The target was phosphopantetheine adenylyltransferase from Mycoplasmatota.

Target sequence: MKKAIYPGSFDPFHLGHLNIIKKAANLFDELIVAVGINISKQPSSNLNMRVANIEKAIKNAALTNVTVISWSGYMVDLAKKMRIHYLVRGIRNHDDLTDEILTAAVNKNLYHQIETVFFLSDVAYQSVSSSRIKKILADHDHFFDKK

Starting minibinder sequence: MTIKERARELKTKRLKAVLAEIEFVRANAGEGDEEADALKHELARIFFELRGKFRRLLRKLDGGDDDDDQ

The predicted pose of the binder on its target:
Amino acid sequence: MKKAIYPGSFDPFHLGHLNIIKKAANLFDELIVAVGINISKQPSSNLNMRVANIEKAIKNAALTNVTVISWSGYMVDLAKKMRIHYLVRGIRNHDDLTDEILTAAVNKNLYHQIETVFFLSDVAYQSVSSSRIKKILADHDHFFDKK
Amino acid sequence: MTIKERARELKTKRLKAVLAEIEFVRANAGEGDEEADALKHELARIFFELRGKFRRLLRKLDGGDDDDDQ
Repeated sequence: MKKAIYPGSFDPFHLGHLNIIKKAANLFDELIVAVGINISKQPSSNLNMRVANIEKAIKNAALTNVTVISWSGYMVDLAKKMRIHYLVRGIRNHDDLTDEILTAAVNKNLYHQIETVFFLSDVAYQSVSSSRIKKILADHDHFFDKK
Repeated sequence: MTIKERARELKTKRLKAVLAEIEFVRANAGEGDEEADALKHELARIFFELRGKFRRLLRKLDGGDDDDDQ
């Protein structure tokens, strides 16, 4: 039985993330989507809303082997706790790959049993990002003046 | 070379340097060395903080395409 963790802020969750979840859910017997807290980003939604959005998308896609949890520590520490040996990441471009190779090496040094599995994002999703979605939403709020 | 390309090269160089320190600690530690484990975690903290700072810098230069954290 092979389990994997797909970590991310998912803030907000989008179709690019779902694309990776579907690929990972097809390869692994169980996929844990781990919603992390990143205090270095400006939050636009709370943790419960991010989790709920992912759970809704998973249910709508009929993915029965995917579970969503939250985690505030390093993802390798979660992996150790759960005795999971696989991390899943999505790669959109060369810059992602370079960054993720270094990150995978750090994680391997902390937990030698960990392996990072990369899925290539479909071309349609290479321009989708949470930061771009947040900018669109912020421009909408500014334009319509939220109270 | 553009300013954005320079910043990306700087990110990679700095992250590689921190990774090399983590690798040195791992290679020179015995099994169960709690001080080495603690040092590796502190260096990993520095790695992820630095990665985050560069991701924010590159996002500002490129219009906010940084999407993934760990």

All structures and binding effects described here came from computation, not measurement.

Step 1 evaluated R to Q at position 8, K to R at positions 13 and 16, and G to D at position 64. In the first helix, R8 had formed a salt bridge with target D95, K16 had rested on target L102 and K13 had lacked a steady partner; loop residue G64 had grazed target S131 and R132. This binder was predicted to bind about as strongly as the template (the best design so far, initially the starting one), which was retained. Q8 hydrogen-bonded to target D95, R16 still covered target L102 and D64 met target S131, suggesting that the salt bridge was replaceable.

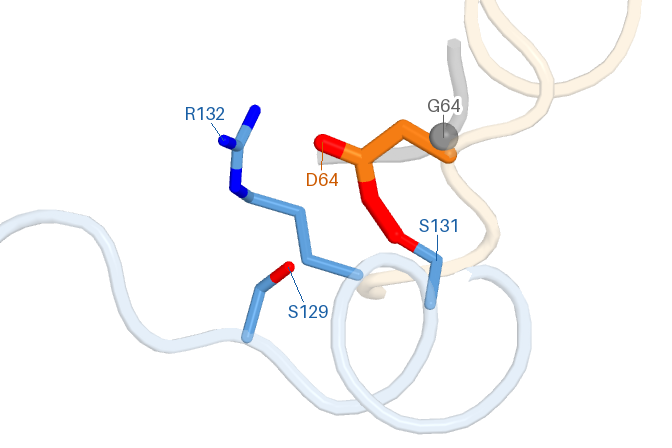
G to D at position 64, with the old side chain gray, the new one orange and target S129, S131 and R132 blue. Throughout, dashed lines are the polar contacts of just the one model drawn; a bond that most other predictions lack is treated as absent in the text.

Step 2 changed T to S at position 12 and E to L at position 23, first-helix sites that had brushed target T98 and L102, and target N109, respectively. The pair seemed to hurt modelled binding. Neither gained a contact, but binder K40 lost its hydrogen bond to the target N109 backbone, a possible indirect cause.

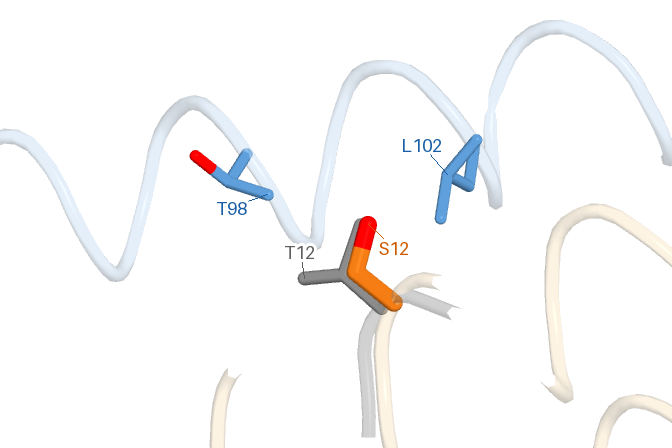
T to S at position 12, with target T98 and L102.

Step 3 combined I to M at position 22, A to L at position 44, R to H at position 51 and D to S at position 69. First-helix I22 had contacted target V106 and N109. In the second helix, A44 had touched target L110 and R51 had hydrogen-bonded to target T103; D69, in the tail, had skimmed target G8, S9 and R89. The predicted effect on affinity was detrimental. M22 and L44 reached more hydrophobic surface and H51 lay against target D99, but binder R26 and K40 lost their hydrogen bonds to target N109. The added bulk may have displaced these neighbors.

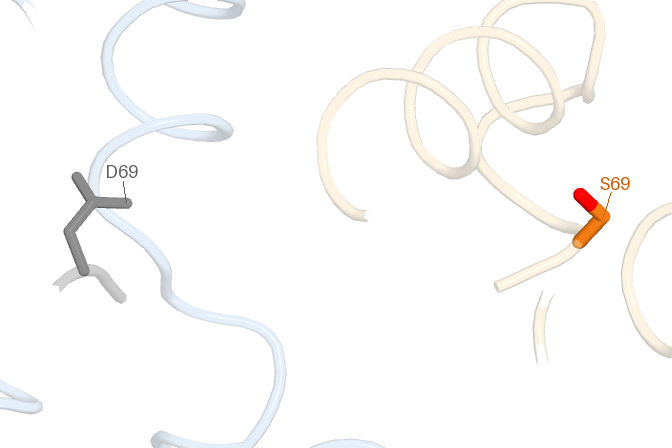
D to S at position 69, with the old binder overlaid on the new pose and no target residue close enough to draw.

Step 4 involved T to S at position 12, E to S at position 23, R to N at position 56 and D to E at position 68. Second-helix R56 had hydrogen-bonded to target S40, whereas the others had made only glancing contacts. Introducing these substitutions decreased predicted affinity. S23 hydrogen-bonded to target N109, but the other new residues had no steady partners, perhaps a net loss.

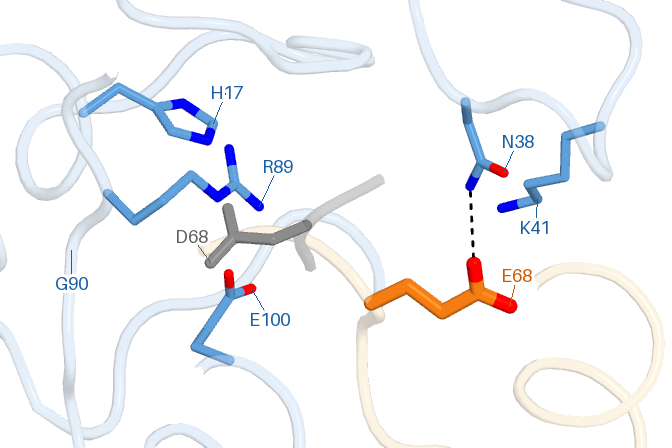
D to E at position 68, with target residues including H17, K41 and R89.

Step 5 evaluated K to D at position 11 and L to R at position 15. These first-helix residues had paired with target D99 and rested on target L102, respectively. This binder was expected to bind more weakly than the template. R15 took over the salt bridge, and binder R51 left target T103 for target D99 and E100, approaching the like-charged R89. D11 had no partner and plausibly suited this acidic patch poorly.

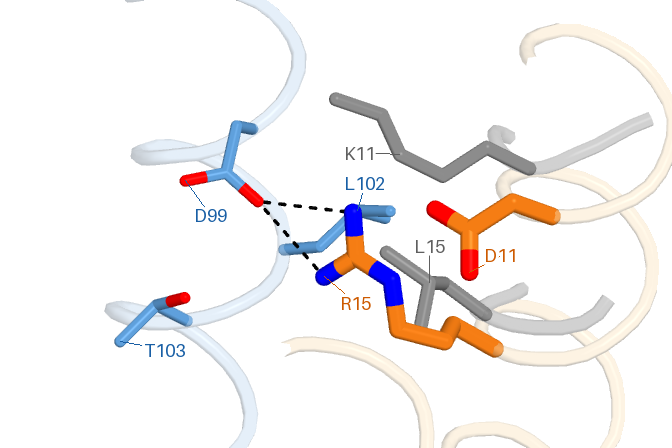
L to R at position 15 and K to D at position 11, with target D99, L102 and T103.

Step 6 changed I to E at position 22, D to E at positions 66 and 69, and Q to D at position 70. I22 had covered target V106 and N109, and the D66 backbone had bonded to target S131; the other tail residues had been loosely engaged. The set seemed to hurt modelled binding severely. Despite new hydrogen bonds to target N109, S131 and H17, E22 no longer covered target V106. Placing a charge beside that hydrophobic surface may have been costly.

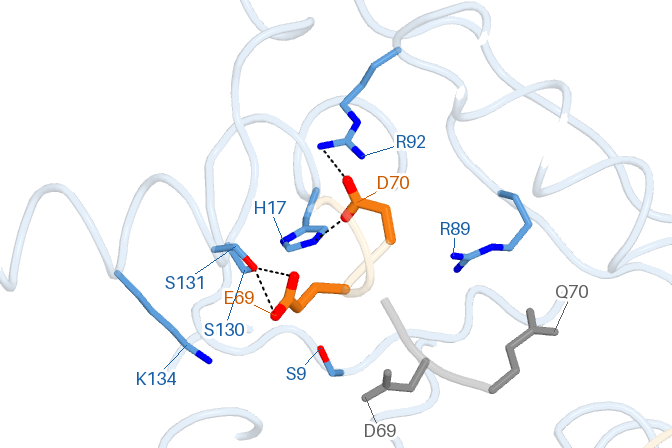
D to E at position 69 and Q to D at position 70, with the old binder overlaid on the new pose, near target H17, R89 and S131.

Step 7 combined A to F at position 44, which had touched target L110, with R to Y at position 51, which had bonded to target T103. The expected effect on affinity was detrimental. F44 spread across target Y74, V76, V106 and L110, Y51 met target D99, and the tail gained polar contacts. However, binder K40 and R55 lost their links to target N109 and D99, respectively. Extra packing again apparently failed to offset disturbed polar contacts.

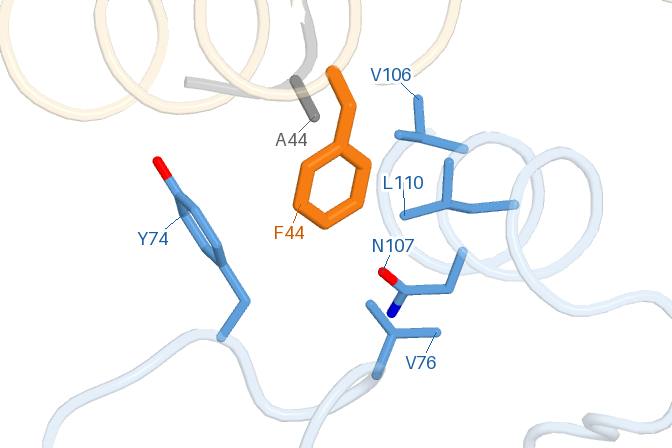
A to F at position 44, with target Y74, V76, V106 and L110.

Step 8 involved E to L at position 23 and G to E at position 64, previously in light contact with target N109 and with target S131 and R132, respectively. Introducing them lowered computed affinity. E64 gained a salt bridge with target R132, but binder K40 released target N109 as in step 2, casting suspicion on the shared L23.

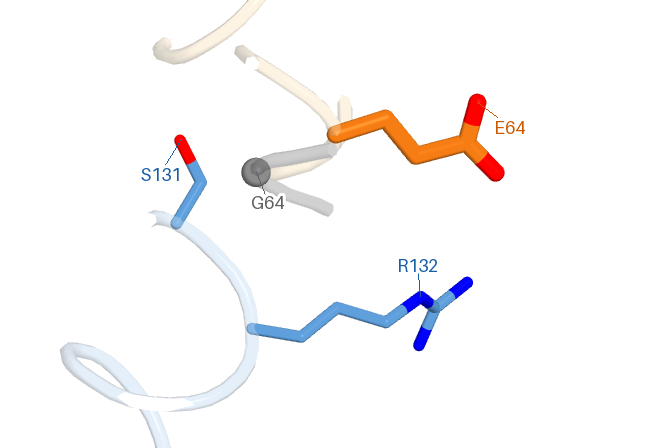
G to E at position 64, with target S131 and R132.

Step 9 evaluated A to K at position 44, R to K at position 51, R to Q at position 55 and D to R at position 69. The second-helix residues had engaged target L110, T103 and D99, in that order, while D69 had lain near target R89. This binder was predicted to bind far more weakly than the template. It could not be placed reliably on the target, so contacts offered no explanation.

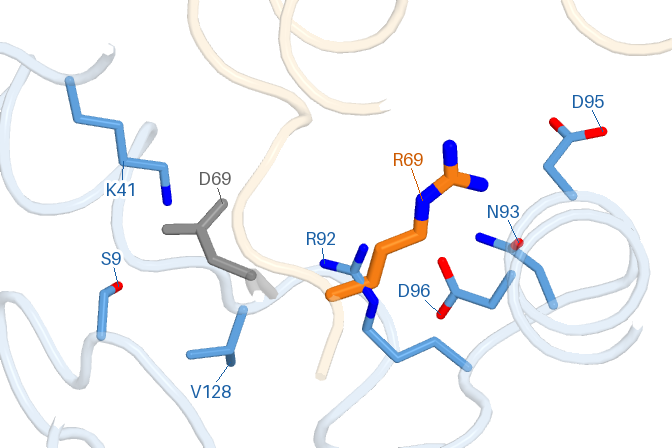
D to R at position 69, with the variant overlaid on the earlier pose, near target R92, D95 and D96.

Step 10 changed R to E at position 8, K to R at position 16, G to D at position 64 and Q to D at position 70. R8 had paired with target D95, K16 had touched target L102, and the loop residues had been peripheral. Together they seemed not to matter for modelled binding, and the template was retained. E8 lay against target D95 despite their like charges, again suggesting that position 8 needed no positive charge.

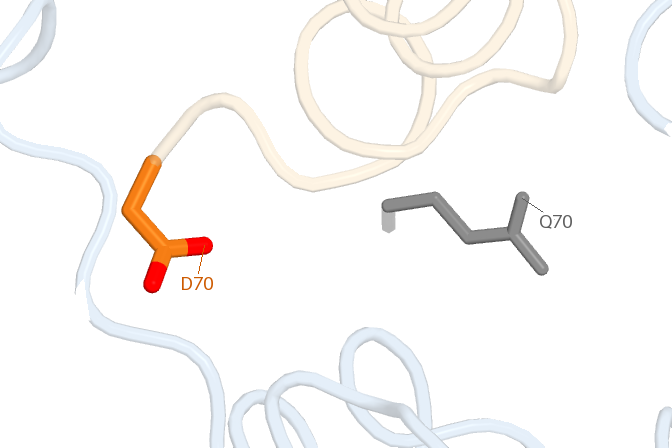
Q to D at position 70, with the old binder overlaid on the new pose and no target residue within drawing range.

Step 11 combined R to F at position 8, L to Q at position 15, D to G at position 66 and Q to N at position 70. The old residues had contacted target D95, L102 and S131, in that order, while Q70 had grazed target P7, R89 and E100. The predicted effect on affinity was beneficial, and this variant became the template. The pose shifted: F8 lay across target D95, T98 and D99, Q15 made only light contact, and G66 kept its backbone bond. N70 hydrogen-bonded to target Y6, R89, G90 and E100, while binder D68 paired with target R92. Tail anchoring and aromatic packing may have outweighed the lost salt bridge between binder R55 and target D99, although no substitution was isolated.

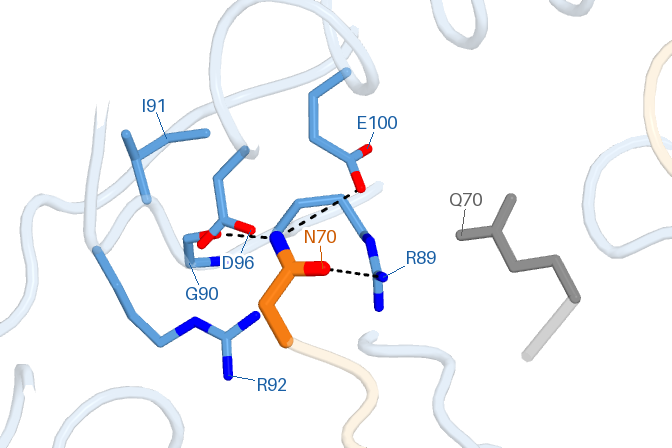
Q to N at position 70, with the old binder overlaid on the new pose, near target R89, G90, R92 and E100.

Step 12 involved E to Q at position 23, R to E at position 26, K to Y at position 40 and D to E at position 68. E23 had grazed target N109, R26 and K40 had hydrogen-bonded to it, and D68 had engaged target H14, R92 and S129. Introducing these substitutions sharply decreased predicted affinity. Y40 bonded to the target N109 and L110 backbone, but E26 lost its hydrogen bond, and binder positions 68 and 69 lost their salt bridges. Weakening both the helical contact and the tail probably contributed.

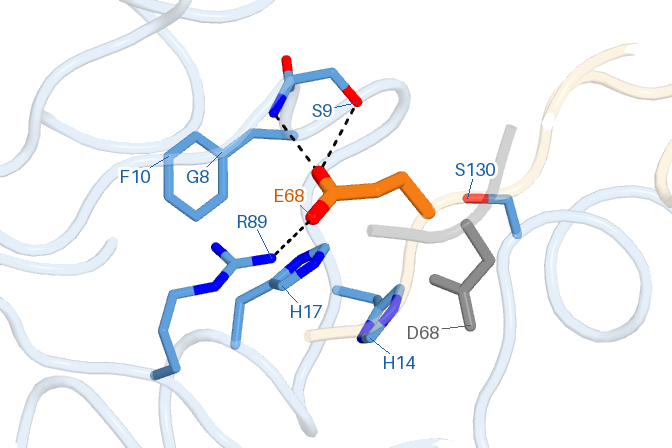
D to E at position 68, with target residues including H14, H17 and R89.

Step 13 evaluated Q to Y at position 15, which had brushed target D99 and L102, and R to H at position 56, by then without a steady partner. This binder was expected to bind far more weakly than the template. Y15 rested on target L102, but binder F8, D68 and N70 each lost some packing. The ring may have shifted the binder, though the contacts hardly explained so large a decline.

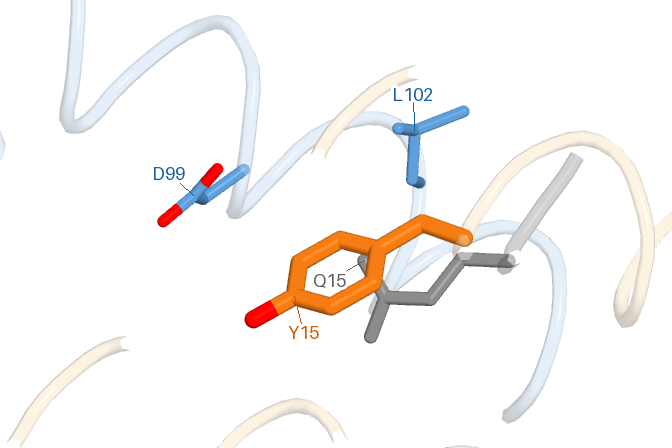
Q to Y at position 15, with target D99 and L102.

Step 14 changed L to F at position 19, I to F at position 22, E to R at position 23 and R to K at position 56. L19 had covered target A105 and V106, and I22 target V106 and N109; the others had made little or no contact. The set seemed to hurt modelled binding greatly. No dependable pose emerged, so crowding by the rings remained conjecture.

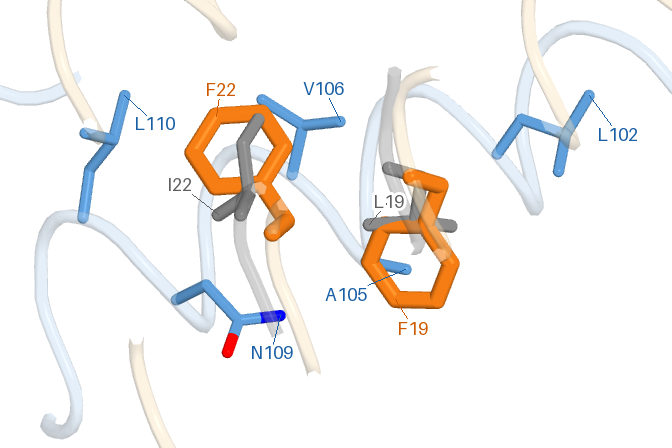
L to F at position 19 and I to F at position 22, with target A105, V106 and N109.

Step 15 combined I to E at position 3, a first-helix site without steady contacts, with H to R at position 41, which had touched target L110 from the second helix. The computed effect on affinity was beneficial, and this variant became the template. R41 formed a salt bridge with target D77 and both packed against and hydrogen-bonded to target Y74, which binder A44 now also touched. Since E3 stayed unengaged, the long, charged arginine was the likelier contributor, though it was not tested alone.

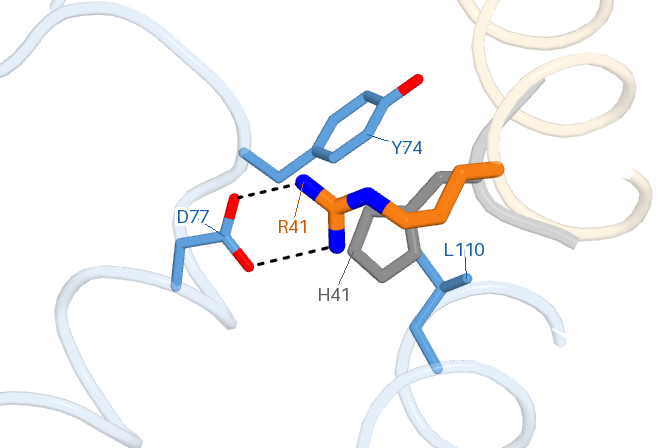
H to R at position 41, with target Y74, D77 and L110.

Step 16 involved I to L at position 22, which had covered target V106 and N109, and D to E at position 69, which had bonded to target S9, H17 and R89. Introducing them decreased predicted affinity, and the template was retained. L22 lost target V106, E69 kept only glancing contacts, and binder K40 released target N109. Both sites appeared sensitive to side-chain shape.

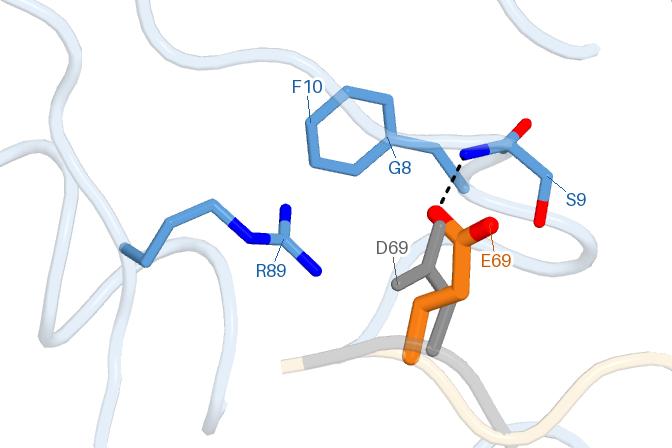
D to E at position 69, with target G8, S9, F10 and R89.

The best design overall was that of step 15, which carried the substitutions of steps 11 and 15. It had a confidently modelled interface and higher predicted affinity than the starting design.

Final sequence: MTEKERAFELKTKRQKAVLAEIEFVRANAGEGDEEADALKRELARIFFELRGKFRRLLRKLDGGDGDDDN

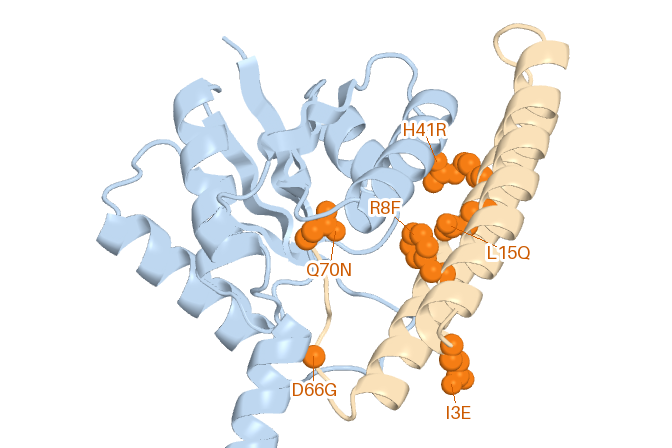
The final complex, with the target pale blue, the binder pale orange and side chains differing from the start as orange spheres.

The predictions favored a hydrophobic core of binder L19, I22, A44, F47 and F48 against target Y74, L102, T103, A105, V106 and L110, although F47 and F48 were never varied. Around it, they favored hydrogen-bond donors at binder positions 26 and 40 for target N109, arginine at position 41 for target Y74 and D77, and lysine at position 11 for target D99. Position 8 tolerated varied chemistry, with phenylalanine in the best design. In the tail, they favored short acidic side chains at positions 68 and 69 for target R92 and R89, and a small amide at position 70 near target G90 and E100. They disfavored combinations that enlarged positions 19 or 44, put arginine or tyrosine at position 15, replaced I22, E23 or R51, or lengthened D68 or D69. Because substitutions always came in groups, these preferences remained inferences.